Designing a minibinder against a bacterial PIN domain protein

The target was a bacterial PIN domain-containing protein.

Target sequence: MNYLLDTHAFIWLNGSPSRLSPRVTALCSDPAHTLWLSLVSVWEMQIKLRLGKLRLPAPLPTIISSQQTTNRIQLLSIELPHILMLDLLPDHHKDPFDRLLITQAQRESFILITNDPLIARYSVAVLW

Starting minibinder sequence: MSEEQKEVLREKLELAKRDPKMLEVYEDYKRLVEAGIVDEKMLENAKLVAKLKEEELKEKEAKQ

Computed backbone of the complex, before any changes:
């Protein structure tokens, strides 16, 4: 199974893993599954770091490289269909980063790891 | 619309009878189908959405 972490799930996986649900914790440790981090989330973290709205225990490039080793996280690129599908996405969720994660998960058939109840209102597989 | 796409639409409507929040999920999937962009991979995603909701409802019923 392919799982796409939302931005907060990734931040918790890296620095506060006890905040993850038992189900998310179990799937992250199972080598039969593939964990993905979108470049959308990397971009969001870069913005929040620059604005002082996010603090991380190490530089972002170091965190990403470490997670690629520790949790075998794969990076998901942004593709044109992900962006164009935004026109079809209902306005339940207004956060542009989360909206793009939803269209990526729909297009790529990934299960989105999130506890955001607004995301569950879309035709997208969610888990927490 | 293919027969598989129709079957998934019916399945989501049946789930909406048990959880009204599934009505918005149904309408979102229907919009994607009507736009003509649902390929085989996206159909797999729609089937997975229904499967996970069914499992969620069964778990809630088991804990009552």
């Amino acid at each position: 199974m392919n799982y796409l972490l939302d931005t907060h799930a990734f931040i918790w996986l890296n620095g506060s893993p006890s905040r993850l649900s038992p189900r998310v914790t179990a799937l992250c440790s199972d080598p039969a599954h593939t964990l993905w981090l979108s470049l959308v989330s990397v971009w969001e973290m870069q913005i929040k770091l620059r604005l002082g709205k996010l603090r991380l225990p190490a530089p972002l490039p170091t965190i990403i490289s470490s997670q690629q080793t520790t949790n075998r996280i794969q990076l998901l690129s942004i593709e044109l269909p992900h962006i164009l599908m935004l026109d079809l996405l209902p306005d339940h969720h207004k956060d542009p980063f989360d909206r793009l994660l939803i269209t990526q998960a729909q297009r790529e058939s990934f299960i989105l790891i999130t506890n955001d109840p607004l995301i569950a209102r879309y035709s997208v597989a969610v888990l927490w | 619309m293919s027969e598989e796409q129709k079957e998934v639409l019916r399945e989501k409507l049946e789930l909406a009878k048990r959880d009204p929040k599934m009505l918005e999920v149904y309408e979102d999937y229907k919009r994607l189908v009507e736009a003509g962009i649902v390929d085989e991979k996206m159909l797999e995603n729609a089937k997975l959405v229904a499967k996970l909701k069914e499992e969620e409802l069964k778990e809630k019923e088991a804990k009552q």

All structures and effects on binding were predicted by computer, and none was measured.

The first mutant, E44D, was expected to reduce affinity greatly. Glu44, in the binder's third helix, had only grazed the target's Ser109, yet with the shorter aspartate the complex could no longer be modelled reliably. So faint a contact did not explain so large a loss.

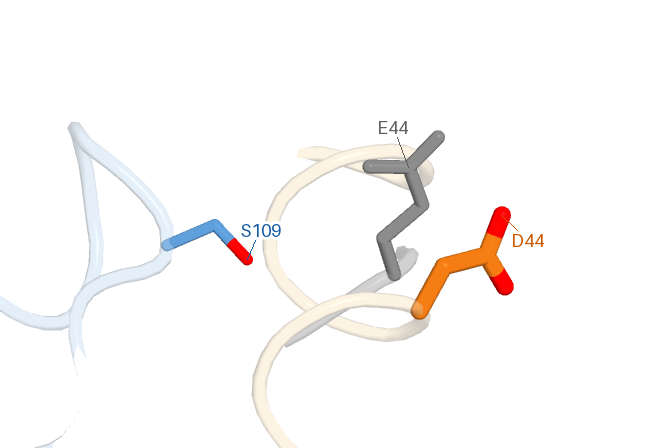
E44D is overlaid on the earlier pose near Ser109, with the old side chain gray, the new one orange and target residues blue. Each close-up shows one of several predicted models, with close polar atoms joined by dashes; the discussion ignores those that don't recur across predictions.

With V25F, predicted affinity decreased sharply. Val25, in the binder's second helix, had rested against the target's Arg121, Tyr122 and Ser123, while the phenylalanine version found no dependable placement. The ring probably needed more room than this stretch of the target offered.

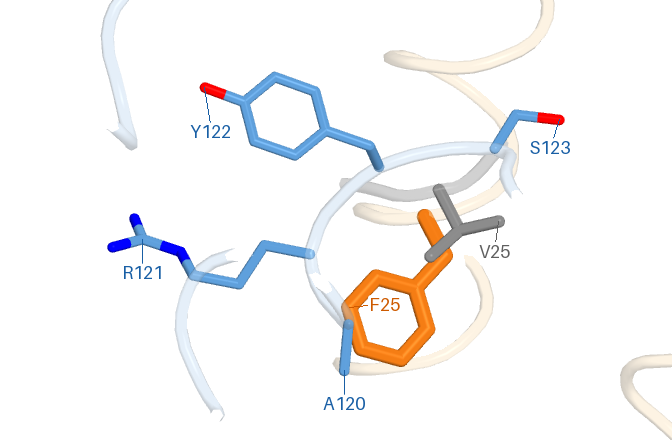
V25F is overlaid on the earlier pose beside target residues Ala120 to Ser123.

K12Y outperformed the starting design in silico. Lys12, in the binder's first helix, had hardly reached the target's Ser123, whereas tyrosine formed a hydrogen bond with it. A rigid ring may have presented a polar group more steadily than the flexible lysine could. This became the best design so far.

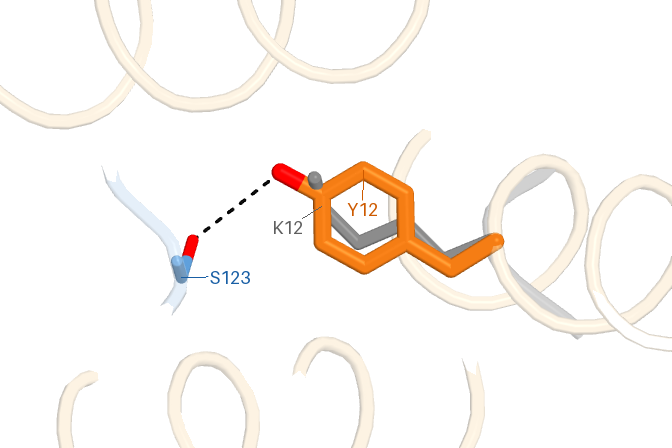
K12Y is shown with the target's Ser123.

N45F was predicted to be very harmful. Asn45, in the binder's third helix, had lain against the target's Ser109 and made hydrogen bonds to that residue and to the backbone of Ser123. Phenylalanine left no credible model of the complex. It added bulk and removed the polar amide, and either could have been responsible.

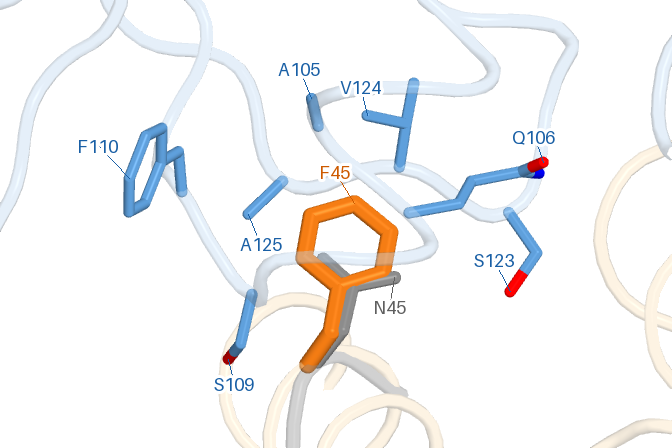
N45F is overlaid on the earlier pose among target residues including Gln106, Ser109 and Ser123.

D39Q left predicted affinity about where it had been. Asp39, in the loop between the binder's second and third helices, had formed a salt bridge with the target's Arg107, which the neutral glutamine only brushed. The charge pair therefore seemed dispensable, perhaps because water competed for it. Aspartate stayed.

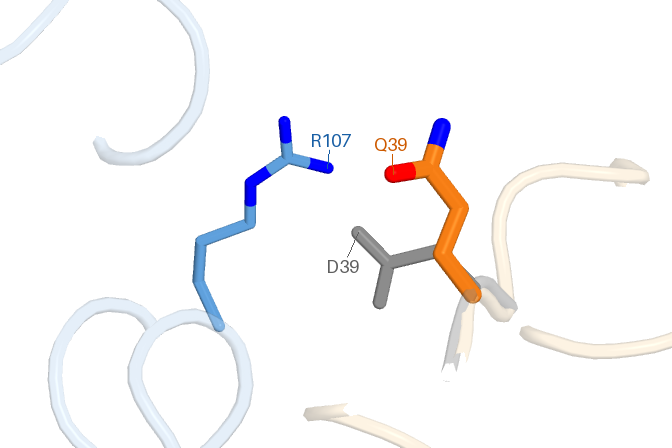
D39Q is shown with the target's Arg107.

Predicted affinity increased with V25P. The binder's new proline kept valine's contacts with the target's Arg121 and Tyr122 but lost the one with Ser123, so added contact did not explain the gain. Its compact ring may have suited the space, or its restricted backbone may have helped position the second helix. Pro25 joined Tyr12 in the best design so far.

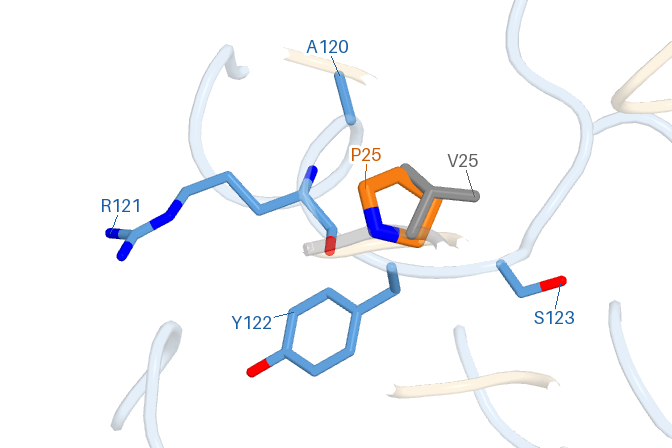
V25P is shown beside target residues Ala120 to Ser123.

N45L underperformed badly in silico. The binder's Asn45 had been nestled against the target's Gln106 and Ser109, with hydrogen bonds to Ser109 and the Ser123 backbone, but the leucine mutant could not be placed with any certainty. Since leucine is much closer to asparagine in size than phenylalanine is, this suggested that polarity mattered as well as fit.

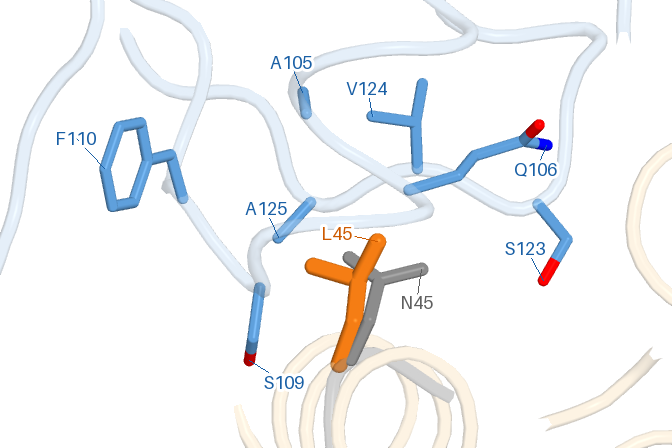
N45L is overlaid on the earlier pose among target residues including Gln106, Ser109 and Ser123.

P25Y was expected to reduce affinity substantially. Where proline had touched the target's Arg121 and Tyr122, tyrosine also reached Ser123 and hydrogen-bonded to the backbone of Ala120. Elsewhere, however, the binder's Tyr12 lost its hydrogen bond to Ser123, and its Glu24 no longer lay against the target's His92 and Arg121. The large ring apparently made its own contacts at its neighbors' expense.

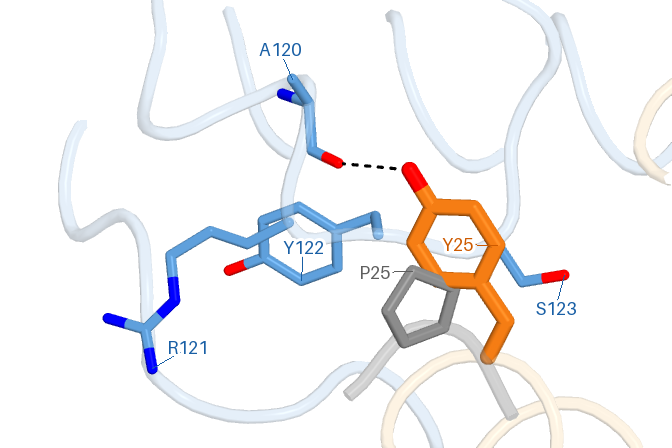
P25Y is shown beside target residues Ala120 to Ser123.

L32S was predicted to be harmless, though it offered no gain. Leu32, in the binder's second helix, had leaned on the target's Leu88, while serine had no lasting partner. The binder's Ile37 also lost touch with the target's Met85. Meanwhile, the binder's Arg31 settled against Leu88 and hydrogen-bonded to its backbone, which may have compensated. Leucine was retained.

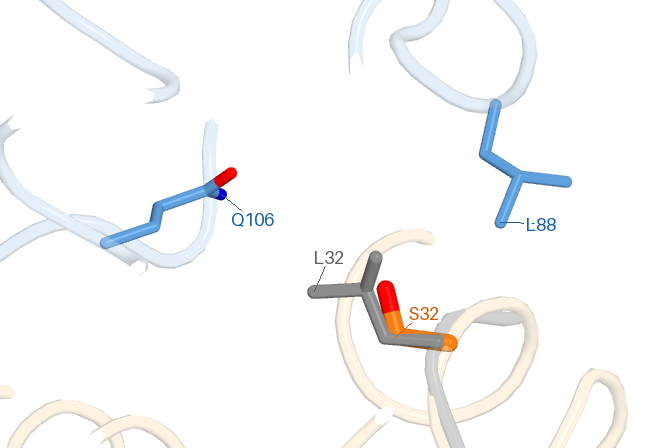
L32S is shown with the target's Leu88 and Gln106.

With N45V, predicted affinity fell steeply. The binder's asparagine had engaged the target's Gln106, Ser109 and Ser123, whereas valine gave no trustworthy complex. Valine is small, so excess bulk could hardly account for every result here. The simpler inference was that this site needed a side chain able to form hydrogen bonds.

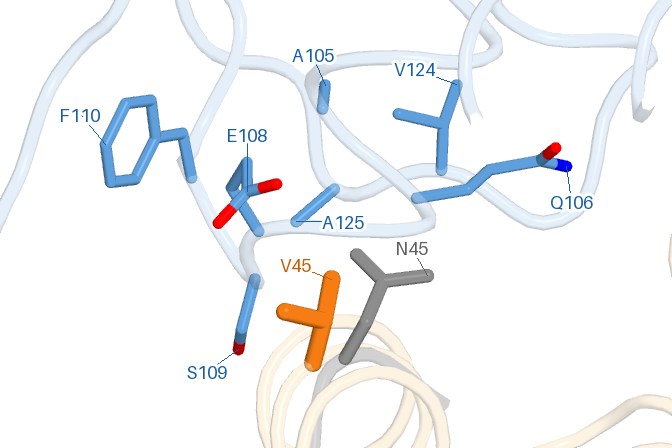
N45V is overlaid on the earlier pose among target residues including Gln106, Ser109 and Ala125.

L52Q performed about as well in silico as the best design so far. Like Leu52, farther along the binder's third helix, glutamine sat against the target's Ala125, and it added a hydrogen bond to the Val126 backbone. The binder's Arg31 also gained one to the backbone of the target's Leu88. These bonds may merely have repaid the cost of taking polar groups out of water, and the substitution was not kept.

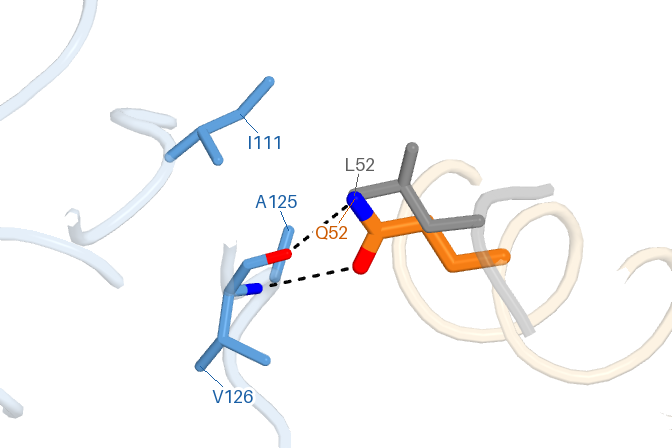
L52Q is shown with the target's Ile111, Ala125 and Val126.

P25W was predicted to be severely harmful. The binder's proline had fitted against the target's Arg121 and Tyr122, but tryptophan left the binding arrangement unresolved. Together with phenylalanine and tyrosine, it pointed to a site with little room for an aromatic ring.

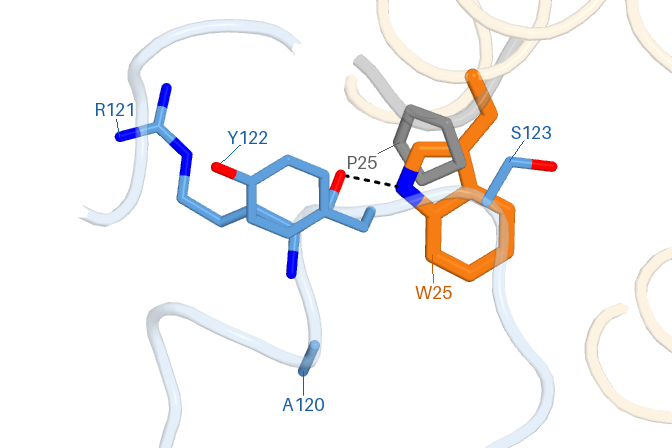
P25W is overlaid on the earlier pose beside target residues Ala120 to Ser123.

E24W+L32F underperformed the best design so far by a wide margin in silico. In the binder's second helix, Glu24 had touched the target's His92 and formed a salt bridge with Arg121, while tryptophan lay against Leu88 instead. Phe32 kept leucine's contact with Leu88 and added Met85. The binder's Asp28 lost contact with the target's Tyr122, and its Ile37 with Met85. The two rings may have shifted the helix, but neither was tested alone, so the blame could not be divided.

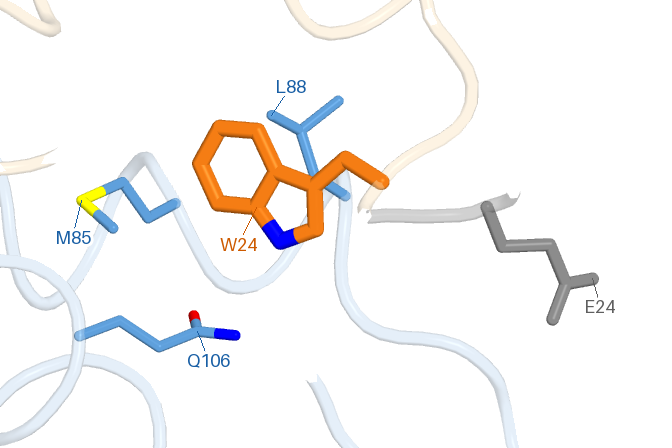
E24W is shown with the target's Met85, Leu88 and Gln106, with the old binder overlaid on the new pose.

K41R made no appreciable difference to predicted affinity. Lys41, in the binder's third helix, had formed a salt bridge with the target's Glu108. Arginine preserved it and spread onto Arg107 and Ser109 as well. Either positive side chain seemed adequate beside this acidic residue, and lysine remained.

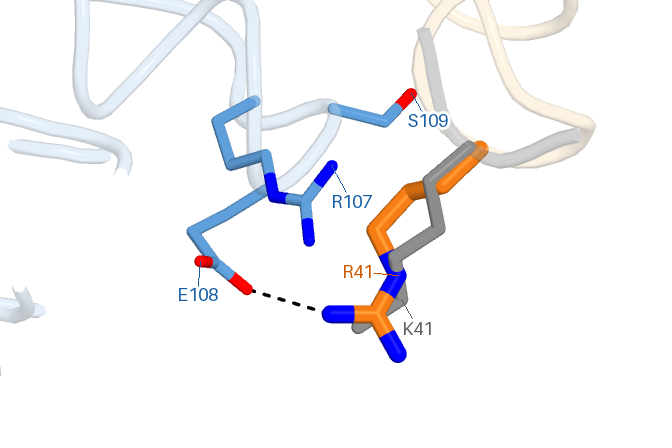
K41R is shown with the target's Arg107, Glu108 and Ser109.

M42A was expected to reduce affinity drastically. Met42, in the binder's third helix, had lain against the target's Met85 and Arg107, and with alanine no convincing complex emerged. Methionine can mold itself to another methionine and to the hydrocarbon portion of an arginine, so trimming it to a methyl group probably left a gap.

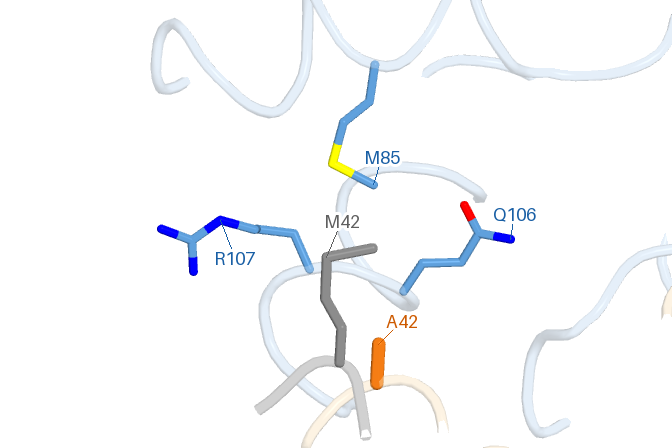
M42A is overlaid on the earlier pose with the target's Met85, Gln106 and Arg107.

D28E+V49T was predicted to be helpful. In the binder's second helix, Glu28 did what aspartate had done, resting on the target's Pro90, Tyr122 and Ser123 and hydrogen-bonding to Gln106 and the Ser123 backbone. In the third helix, Val49 had touched the target's Ser123, Val124 and Ala125. Threonine, similar in shape but bearing a hydroxyl, stayed against Val124 and hydrogen-bonded to the Ala125 backbone.

The rest of the interface adjusted too. The binder's Tyr12 and Pro25 settled against the target's Ser123, and its Glu44 gained a hydrogen bond to Ser109. In exchange, the binder's Glu24 lay less closely against Arg121, its Ile37 left Met85, and its Asn45 lost a backbone hydrogen bond to Ser109. Neither substitution could be credited alone, and both were carried forward.

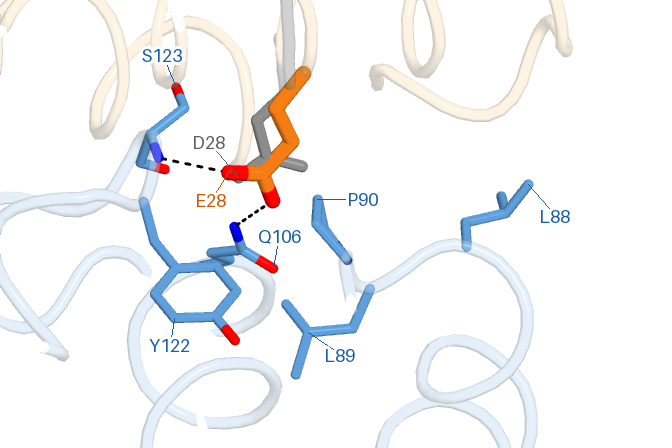
D28E is shown among target residues including Pro90, Gln106, Tyr122 and Ser123.

D39M+N45E caused a large decrease in predicted affinity. The binder's Asp39 had paired with the target's Arg107, and its Asn45 by now hydrogen-bonded to the backbones of the target's Ala105, Phe110 and Ala125. The double mutant had no well-defined position on the target. Earlier results made position 45 the likelier cause, as glutamate is longer, charged and lacks the amide's hydrogen bond donor, but a contribution from Met39 could not be excluded.

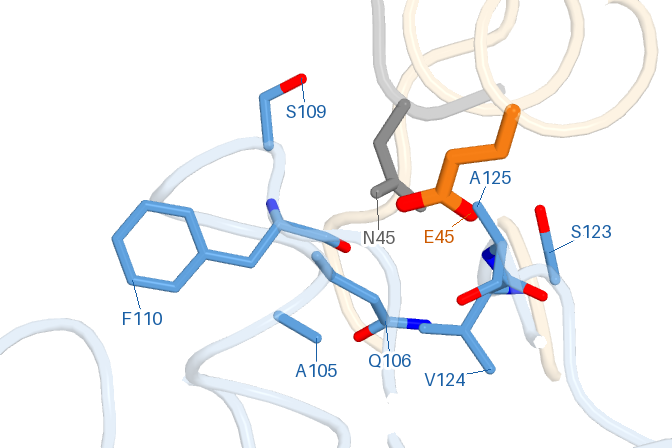
N45E is overlaid on the earlier pose among target residues including Ala105, Phe110 and Ala125.

The best design overall carried K12Y+V25P+D28E+V49T. It far outperformed the starting design in silico, and its interface was predicted with confidence.

Final sequence: MSEEQKEVLREYLELAKRDPKMLEPYEEYKRLVEAGIVDEKMLENAKLTAKLKEEELKEKEAKQ

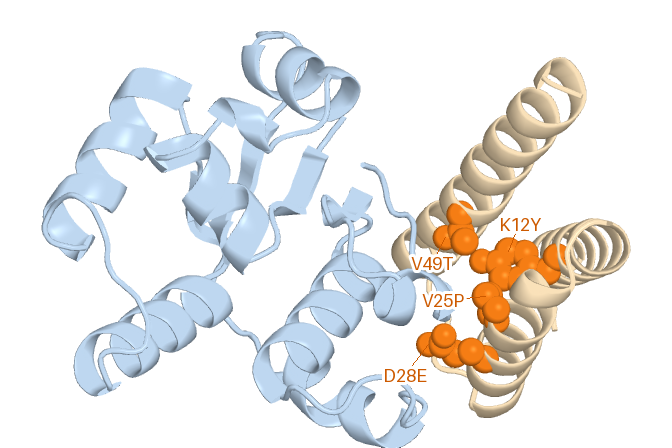
The whole final complex is shown with the target pale blue, the binder pale orange and the substituted side chains as orange spheres.

Taken together, the predictions favored a binder that met the target's exposed backbone with well-fitted polar groups. Asparagine at binder position 45 was the clearest case, since every mutant that replaced it fared much worse. Along the target's stretch from Arg121 to Ala125, the models preferred tyrosine at binder position 12, a compact residue at 25, ideally proline, and the combination of glutamate at 28 with threonine at 49. They also favored keeping the binder's long, nonpolar Met42 against the target's Met85 and Arg107, and its Glu44 near Ser109.

Other binder positions appeared more forgiving, with serine tolerated at 32, glutamine at 39 or 52, and arginine at 41. The predictions argued against aromatic rings at 25, nonpolar residues at 45, shortening the side chains at 42 or 44, and the combinations of Trp24 with Phe32 and Met39 with Glu45. Extra contacts alone did not ensure higher predicted affinity, especially when they disturbed those already in place.